The target is a TerB family tellurite resistance protein from Rhodocytophaga.

Target sequence: MSAYTLPALYEEYSEQRKLNITFEQFTFLLTSYPVLLIVSTDGKVDIKEWNYLKKRSDDLADLLLPQETDPELIGDLKSMLLNEFKYLLMNFDTWERKFMKTLKNYLKEKPELKHSILESIYLFASVSQGICEKEEVMIEHLRKELNIEESYE

Starting minibinder sequence: MLSPEEYFEELTPEVKARLRRLKERNEASGGSAAQKAENEEELAAFRKQIDQKIENYLDYLKSKGVPIDRGVRALFYFVRYLFFLYLILFQ

The two are predicted to dock like this:
């Protein structure tokens, strides 16, 4: 069986980060990881890219939590998700291989998500200044690593 | 006339409200297969409606001489990402 599974990485990540992150919240981080690689292609994350990462975290919190959740708890969740994006960006050497292998295996089980991952990569690459050469190279790398053969239209 | 950013900001709550309602119905059913199938059909139809609204608004902007660059289009495709989040989290 695969050594890189979503439950196994969730347990390892939660333990090392000392977080009470839920499985659903971690799945969001895993499926967002290709976007993180795109936004960090030139070694910097500009303010516009940062705002869209924050927007992604806000959207998750708005959809995931019950409607009547205490606003302070909602704010805490949004902050935690953004902090984990920052941590992953600053710690690529520790997590990149584990996240990518785990995501590859997850997409074997959920191939319907491949098109959506590709869509998010292209949308995010387009948001700042258009798709540059480094981003195009990264997109092709991600397609190979995740076995995404679909064309984006 | 709304700017593209203003239109996106008005459209986003409408999409979120519909997705939250579908999530609530799925949870109330205990995740029944019948409810999931009904939600998927409603989601597909709603996604088509939202995509059409976006394209109509982009066509309207074009008719008024407003340049439509890739960044403007990308802004509206974040609304489509909300449907993707629903699919990831509430299968």
């Amino acid at each position: 069986m695969s050594a890189y599974t979503l439950p196994a990485l969730y347990e390892e990540y939660s333990e090392q980060r000392k977080l009470n992150i839920t499985f659903e919240q971690f799945t969001f981080l895993l499926t967002s990881y290709p976007v993180l690689l795109i936004v960090s292609t030139d070694g910097k994350v500009d303010i516009k890219e940062w705002n869209y990462l924050k927007k992604r975290s806000d959207d998750l919190a708005d959809l995931l939590l019950p409607q009547e959740t205490d606003p302070e708890l909602i704010g805490d969740l949004k902050s935690m998700l953004l902090n984990e994006f920052k941590y992953l960006l600053m710690n690529f050497d520790t997590w990149e291989r584990k996240f990518m292998k785990t995501l590859k295996n997850y997409l074997k089980e959920k191939p319907e998500l491949k098109h959506s991952i590709l869509e998010s990569i292209y949308l995010f690459a387009s948001v700042s200044q258009g798709i540059c050469e480094k981003e195009e190279v990264m997109i092709e790398h991600l397609r190979k690593e995740l076995n995404i053969e679909e064309s984006y239209e | 006339m709304l700017s593209p950013e203003e239109y996106f900001e008005e459209l986003t709550p409408e999409v979120k409200a519909r997705l939250r309602r579908l999530k609530e119905r799925n949870e109330a059913s205990g995740g029944s297969a019948a409810q999931k199938a009904e939600n998927e059909e409603e989601l597909a139809a709603f996604r088509k409606q939202i995509d059409q609204k976006i394209e109509n608004y982009l066509d309207y902007l074009k008719s008024k001489g407003v340049p439509i660059d890739r960044g403007v289009r990308a802004l509206f495709y974040f609304v489509r990402y909300l449907f993707f989040l629903y699919l990831i989290l509430f299968q």

Every structure, and every gain or loss in affinity described here, is computed rather than measured.

## Candidate 1: F84H and L89R

F84H and L89R replace two hydrophobic residues on binder helix 3. F84 lies against target L113, S116 and I117, and L89 against target E24 and L60. Predicted affinity falls, so the starting design remains the incumbent. The candidate cannot be placed reliably on the target. Polar side chains probably suit these largely nonpolar patches poorly, though either change could be responsible.

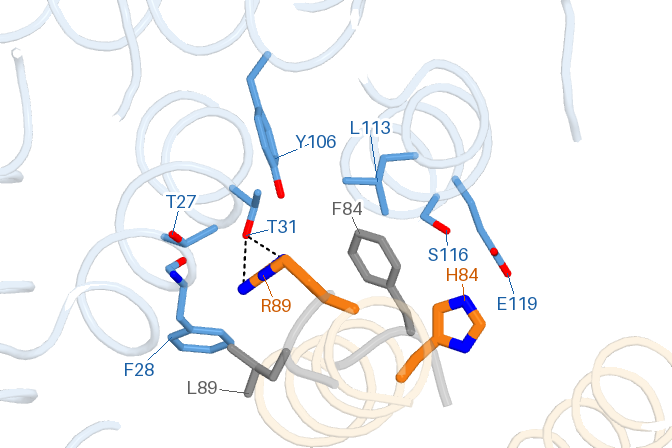
F84H and L89R, with old side chains gray, new ones orange, and target residues, including F28, T31 and L113, blue. In every panel, a dashed line is a polar contact in that particular model; the text goes by what most predictions agree on, which may be fewer bonds.

## Candidate 2: R70K

R70K swaps one positive residue for another on helix 3, where the arginine touches target S126. The result is a fall in predicted affinity. No dependable binding mode emerges. Since the charge is preserved, arginine's reach or hydrogen bonding may matter in this design.

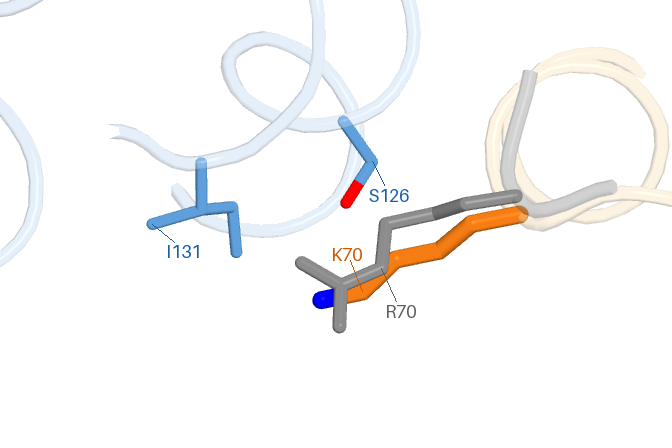
R70K beside target S126 and I131.

## Candidate 3: I88E and L89Q

I88E and L89Q alter the end of helix 3, where I88 meets target T31 and L113, and L89 meets target E24 and L60. Predicted affinity falls with this pair, and the binder's placement becomes uncertain. A likely cause is the cost of burying a charge and an amide in place of hydrocarbon.

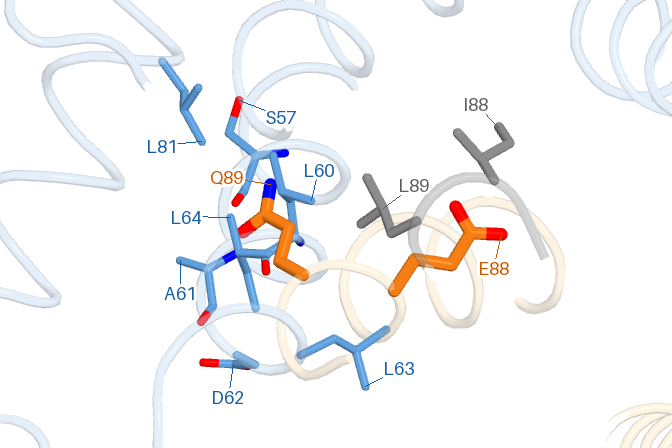
I88E and L89Q laid onto the incumbent's pose, with target residues including L60, L63 and L64.

## Candidate 4: Y81H and I88V

Y81H shortens a residue that hydrogen bonds to target R56 and rests against R56 and S120. I88V trims the side chain touching target T31 and L113. Together they make predicted affinity fall. The modelled complex is too uncertain to show new contacts, but the smaller residues may leave the interface underfilled.

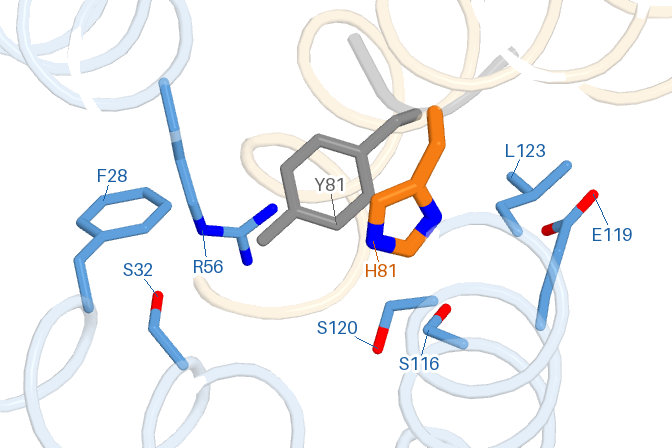
Y81H among target residues including F28, R56 and S120.

## Candidate 5: A34E

A34E adds a negative charge on helix 2, where the alanine has no lasting contact with the target. Predicted affinity rises, and this candidate becomes the incumbent.

E34 also stays clear of the target. Elsewhere, binder L85, L87 and L89 gain contacts with target L60, L113 and L63 respectively, while binder Y81, I88 and L89 lose those with target S120, L113 and E24. The effect appears indirect, and its cause is unclear.

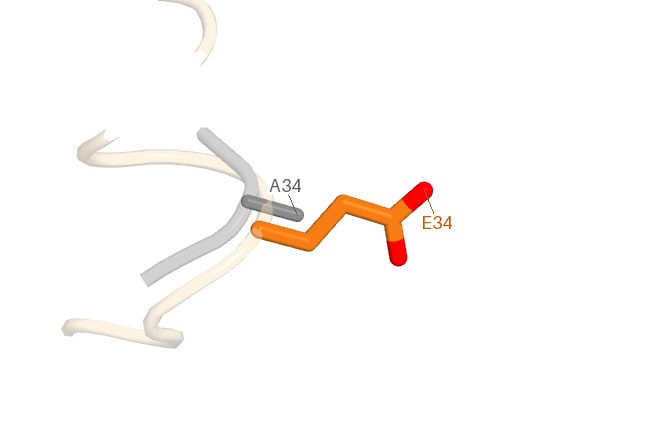
A34E, with no target residue near enough to draw.

## Candidate 6: F8W

F8W enlarges a ring on helix 1 that leans on target K55. Predicted affinity falls sharply. The binder no longer settles into a credible position, perhaps because the bulkier indole does not fit where the phenyl ring does.

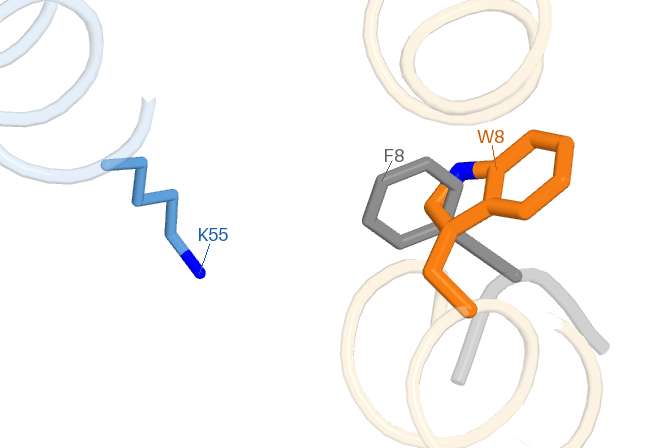
F8W next to target K55.

## Candidate 7: R70A

R70A removes most of a side chain that only grazes target S126, Q129 and G130 in the incumbent. A large fall in predicted affinity follows, with no trustworthy model of the complex. Such light contacts hardly explain the loss, so the arginine may also contribute through its charge or by supporting the binder's fold.

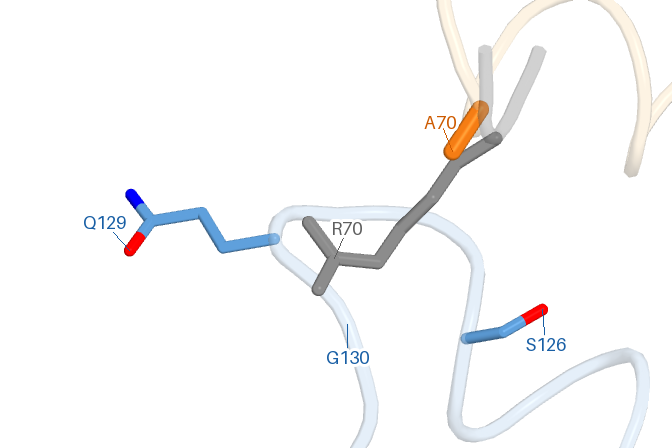
R70A near target S126, Q129 and G130.

## Candidate 8: F78H

F78H puts a smaller, polar ring on helix 3, where phenylalanine contacts target Y52, K55 and L123. Here predicted affinity rises, and F78H joins A34E in the incumbent.

H78 keeps the contact with target K55 and hydrogen bonds to target D59. Histidine plausibly suits these charged neighbours because it offers a polar group as well as a flat ring. Other contacts adjust too: binder Y81 regains target S120, while binder L85 loses target L60.

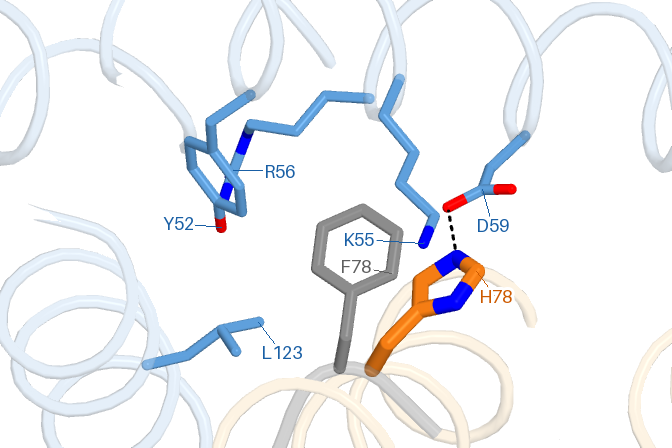
F78H with target Y52, K55, R56, D59 and L123.

## Candidate 9: F84Y and F90L

F84Y adds a hydroxyl to the ring lying against target T31, S116 and I117, and F90L shrinks the residue touching target L64. Relative to the incumbent, predicted affinity falls. Y84 retains only target S116, and L90 makes no consistent contact. Lost nonpolar packing at either position could account for this.

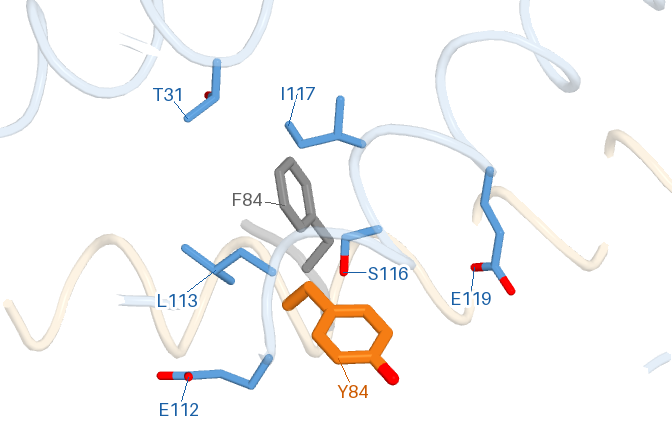
F84Y with target residues including T31, S116 and I117.

## Candidate 10: N26L and R70K

N26L changes a helix 1 residue with no stable target contact. R70K replaces an arginine that now touches target S126 and hydrogen bonds to the backbone of target S128. Predicted affinity rises substantially, and both changes enter the incumbent.

L26 remains off the interface, while K70 lies against target Y122 and Y152. Binder E5 gains a hydrogen bond and packing with target Y52, and binder F8 meets target K55, although binder K16 and Y77 lose some packing. R70K alone lowers predicted affinity in the starting design, so the gain may come from N26L, which could stabilize its helix, or from lysine acting differently alongside the other changes.

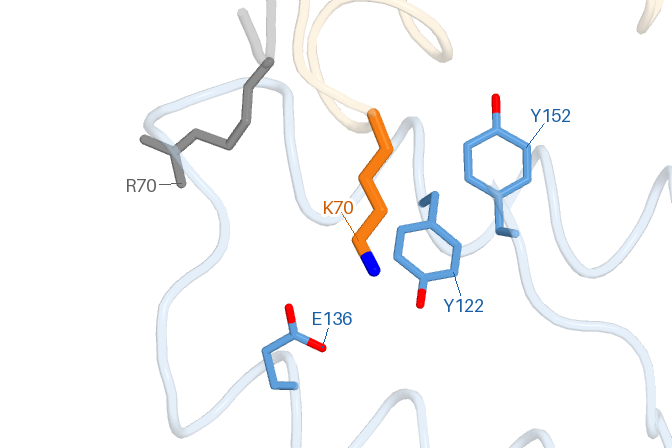
R70K with target Y122, E136 and Y152, the old binder laid onto the new pose.

## Candidate 11: D59N

D59N neutralizes the binder's own D59, a helix 2 residue that does not engage the target. Predicted affinity falls. N59 makes no steady contact either, but binder E5 and F8 lose target Y52 and K55, while binder Y77 and H78 gain contacts. Removing the charge may subtly alter how the helices sit together.

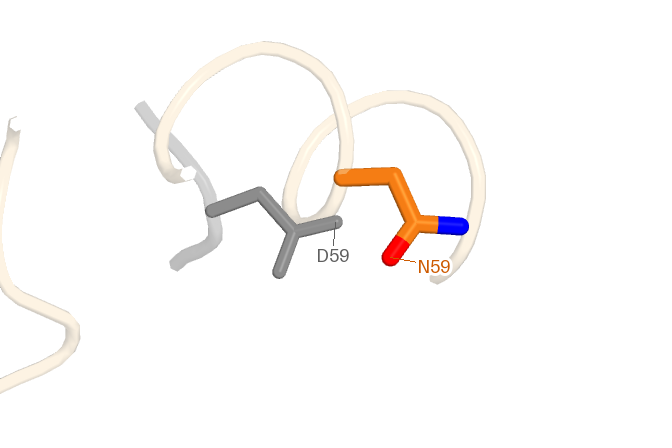
Binder D59N, with no target residue within drawing range.

## Candidate 12: G71E

G71E introduces a charged side chain on helix 3, where glycine just brushes target S126. The fall in predicted affinity is steep. E71 forms a salt bridge with target K48, but the binder shifts, and its E5 and F8 lose target Y52 and K55. The new ion pair apparently cannot repay the cost of accommodating a larger residue.

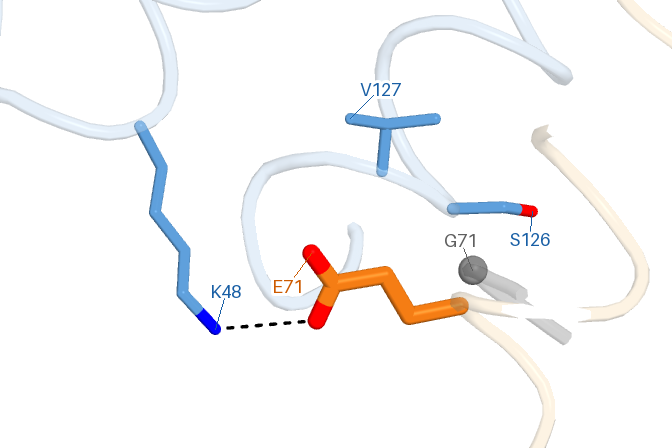
G71E with target K48, S126 and V127, the old binder laid onto the new pose.

## Candidate 13: F46Y and V72I

F46Y on helix 2 and V72I on helix 3 enlarge two residues without regular target contacts. With both in place, predicted affinity falls. Neither new residue joins the interface, yet binder E5 loses target Y52 and binder K70 loses target Y122. The added bulk might disturb the binder's internal packing.

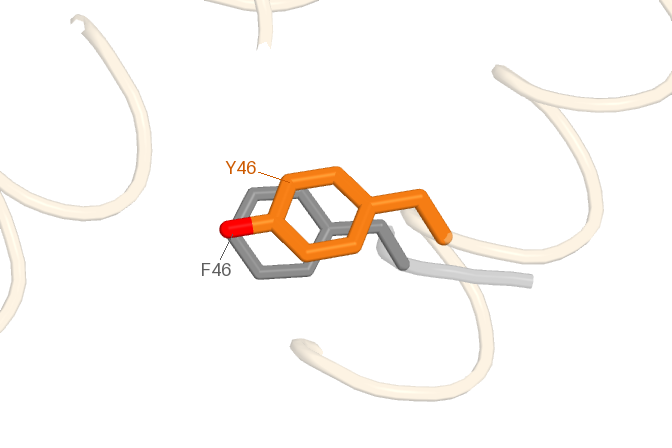
F46Y, with no target residue close enough to show.

## Candidate 14: D51R and L87Q

D51R reverses a charge on helix 2, outside the interface, and L87Q makes the residue against target L113 polar. Predicted affinity falls by a wide margin. Q87 still touches target L113 and R51 finds no target partner, while binder E5 loses target Y52 and binder E9 loses its salt bridge to target K55. A poorer match to leucine, altered electrostatics, or both may be responsible.

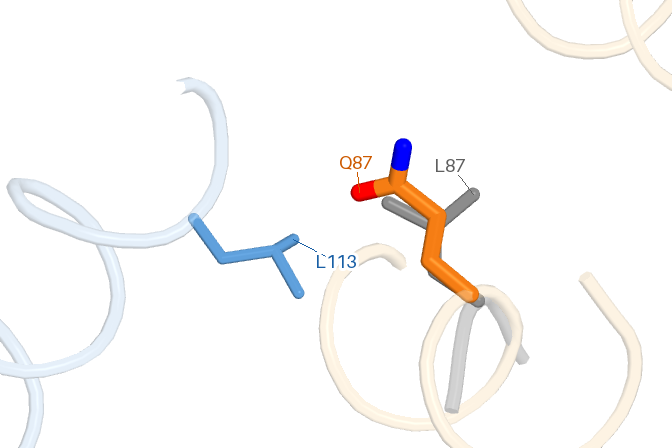
L87Q against target L113.

## Candidate 15: L82I and F84L

L82I moves the branch point of a side chain touching target D59. F84L removes the ring that spans target T31, L113, S116 and I117. Predicted affinity falls markedly. I82 only skims target D59 and L63, and L84 keeps just target S116 and I117. Both residues are still hydrophobic, which suggests that shape and size matter too.

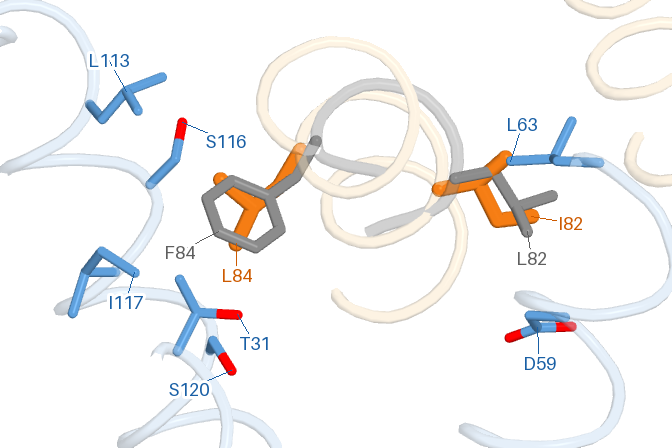
L82I and F84L with target residues including T31, D59, L63, S116 and I117.

## What the predictions favor

The best design overall is candidate 10, which carries N26L, A34E, R70K and F78H. Its predicted affinity is far above that of the start, and its interface is modelled with confidence.

Final sequence: MLSPEEYFEELTPEVKARLRRLKERLEASGGSAEQKAENEEELAAFRKQIDQKIENYLDYLKSKGVPIDKGVRALFYHVRYLFFLYLILFQ

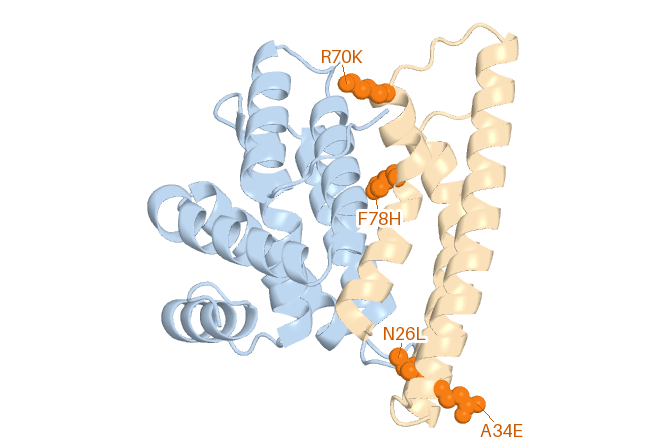
The final complex, with the target pale blue, the binder pale orange and the side chains that differ from the start as orange spheres.

The predictions favor a closely fitted, largely hydrophobic face on helix 3. Binder Y81 meets target F28 and R56, and binder F84 covers the patch around target L113 and I117, with binder L87 beside it. Binder L82, L85, I88, L89 and F90 extend the surface across target F28, D59, L60, L63 and L64. Every candidate replacing F84 loses predicted affinity, although each carries a second change.

Polar residues suit the charged surroundings. Binder K16 pairs with target D59 and D62, binder R80 with target E119, and binder E5 and E9 with target K48 and K55. The contact between binder E5 and target Y52 disappears in every candidate derived from the best design, though its own contribution is untested. Histidine is favored over phenylalanine at binder position 78, but it ends up against target Y52 and L123, so its earlier hydrogen bond seems dispensable.

The predictions also favor keeping binder F8, G71 and a long positive residue at 70, with the choice of lysine or arginine depending on context. They argue against shrinking the hydrophobic face or making it polar, adding bulk at 8 or 71, and assuming that changes outside the interface are harmless.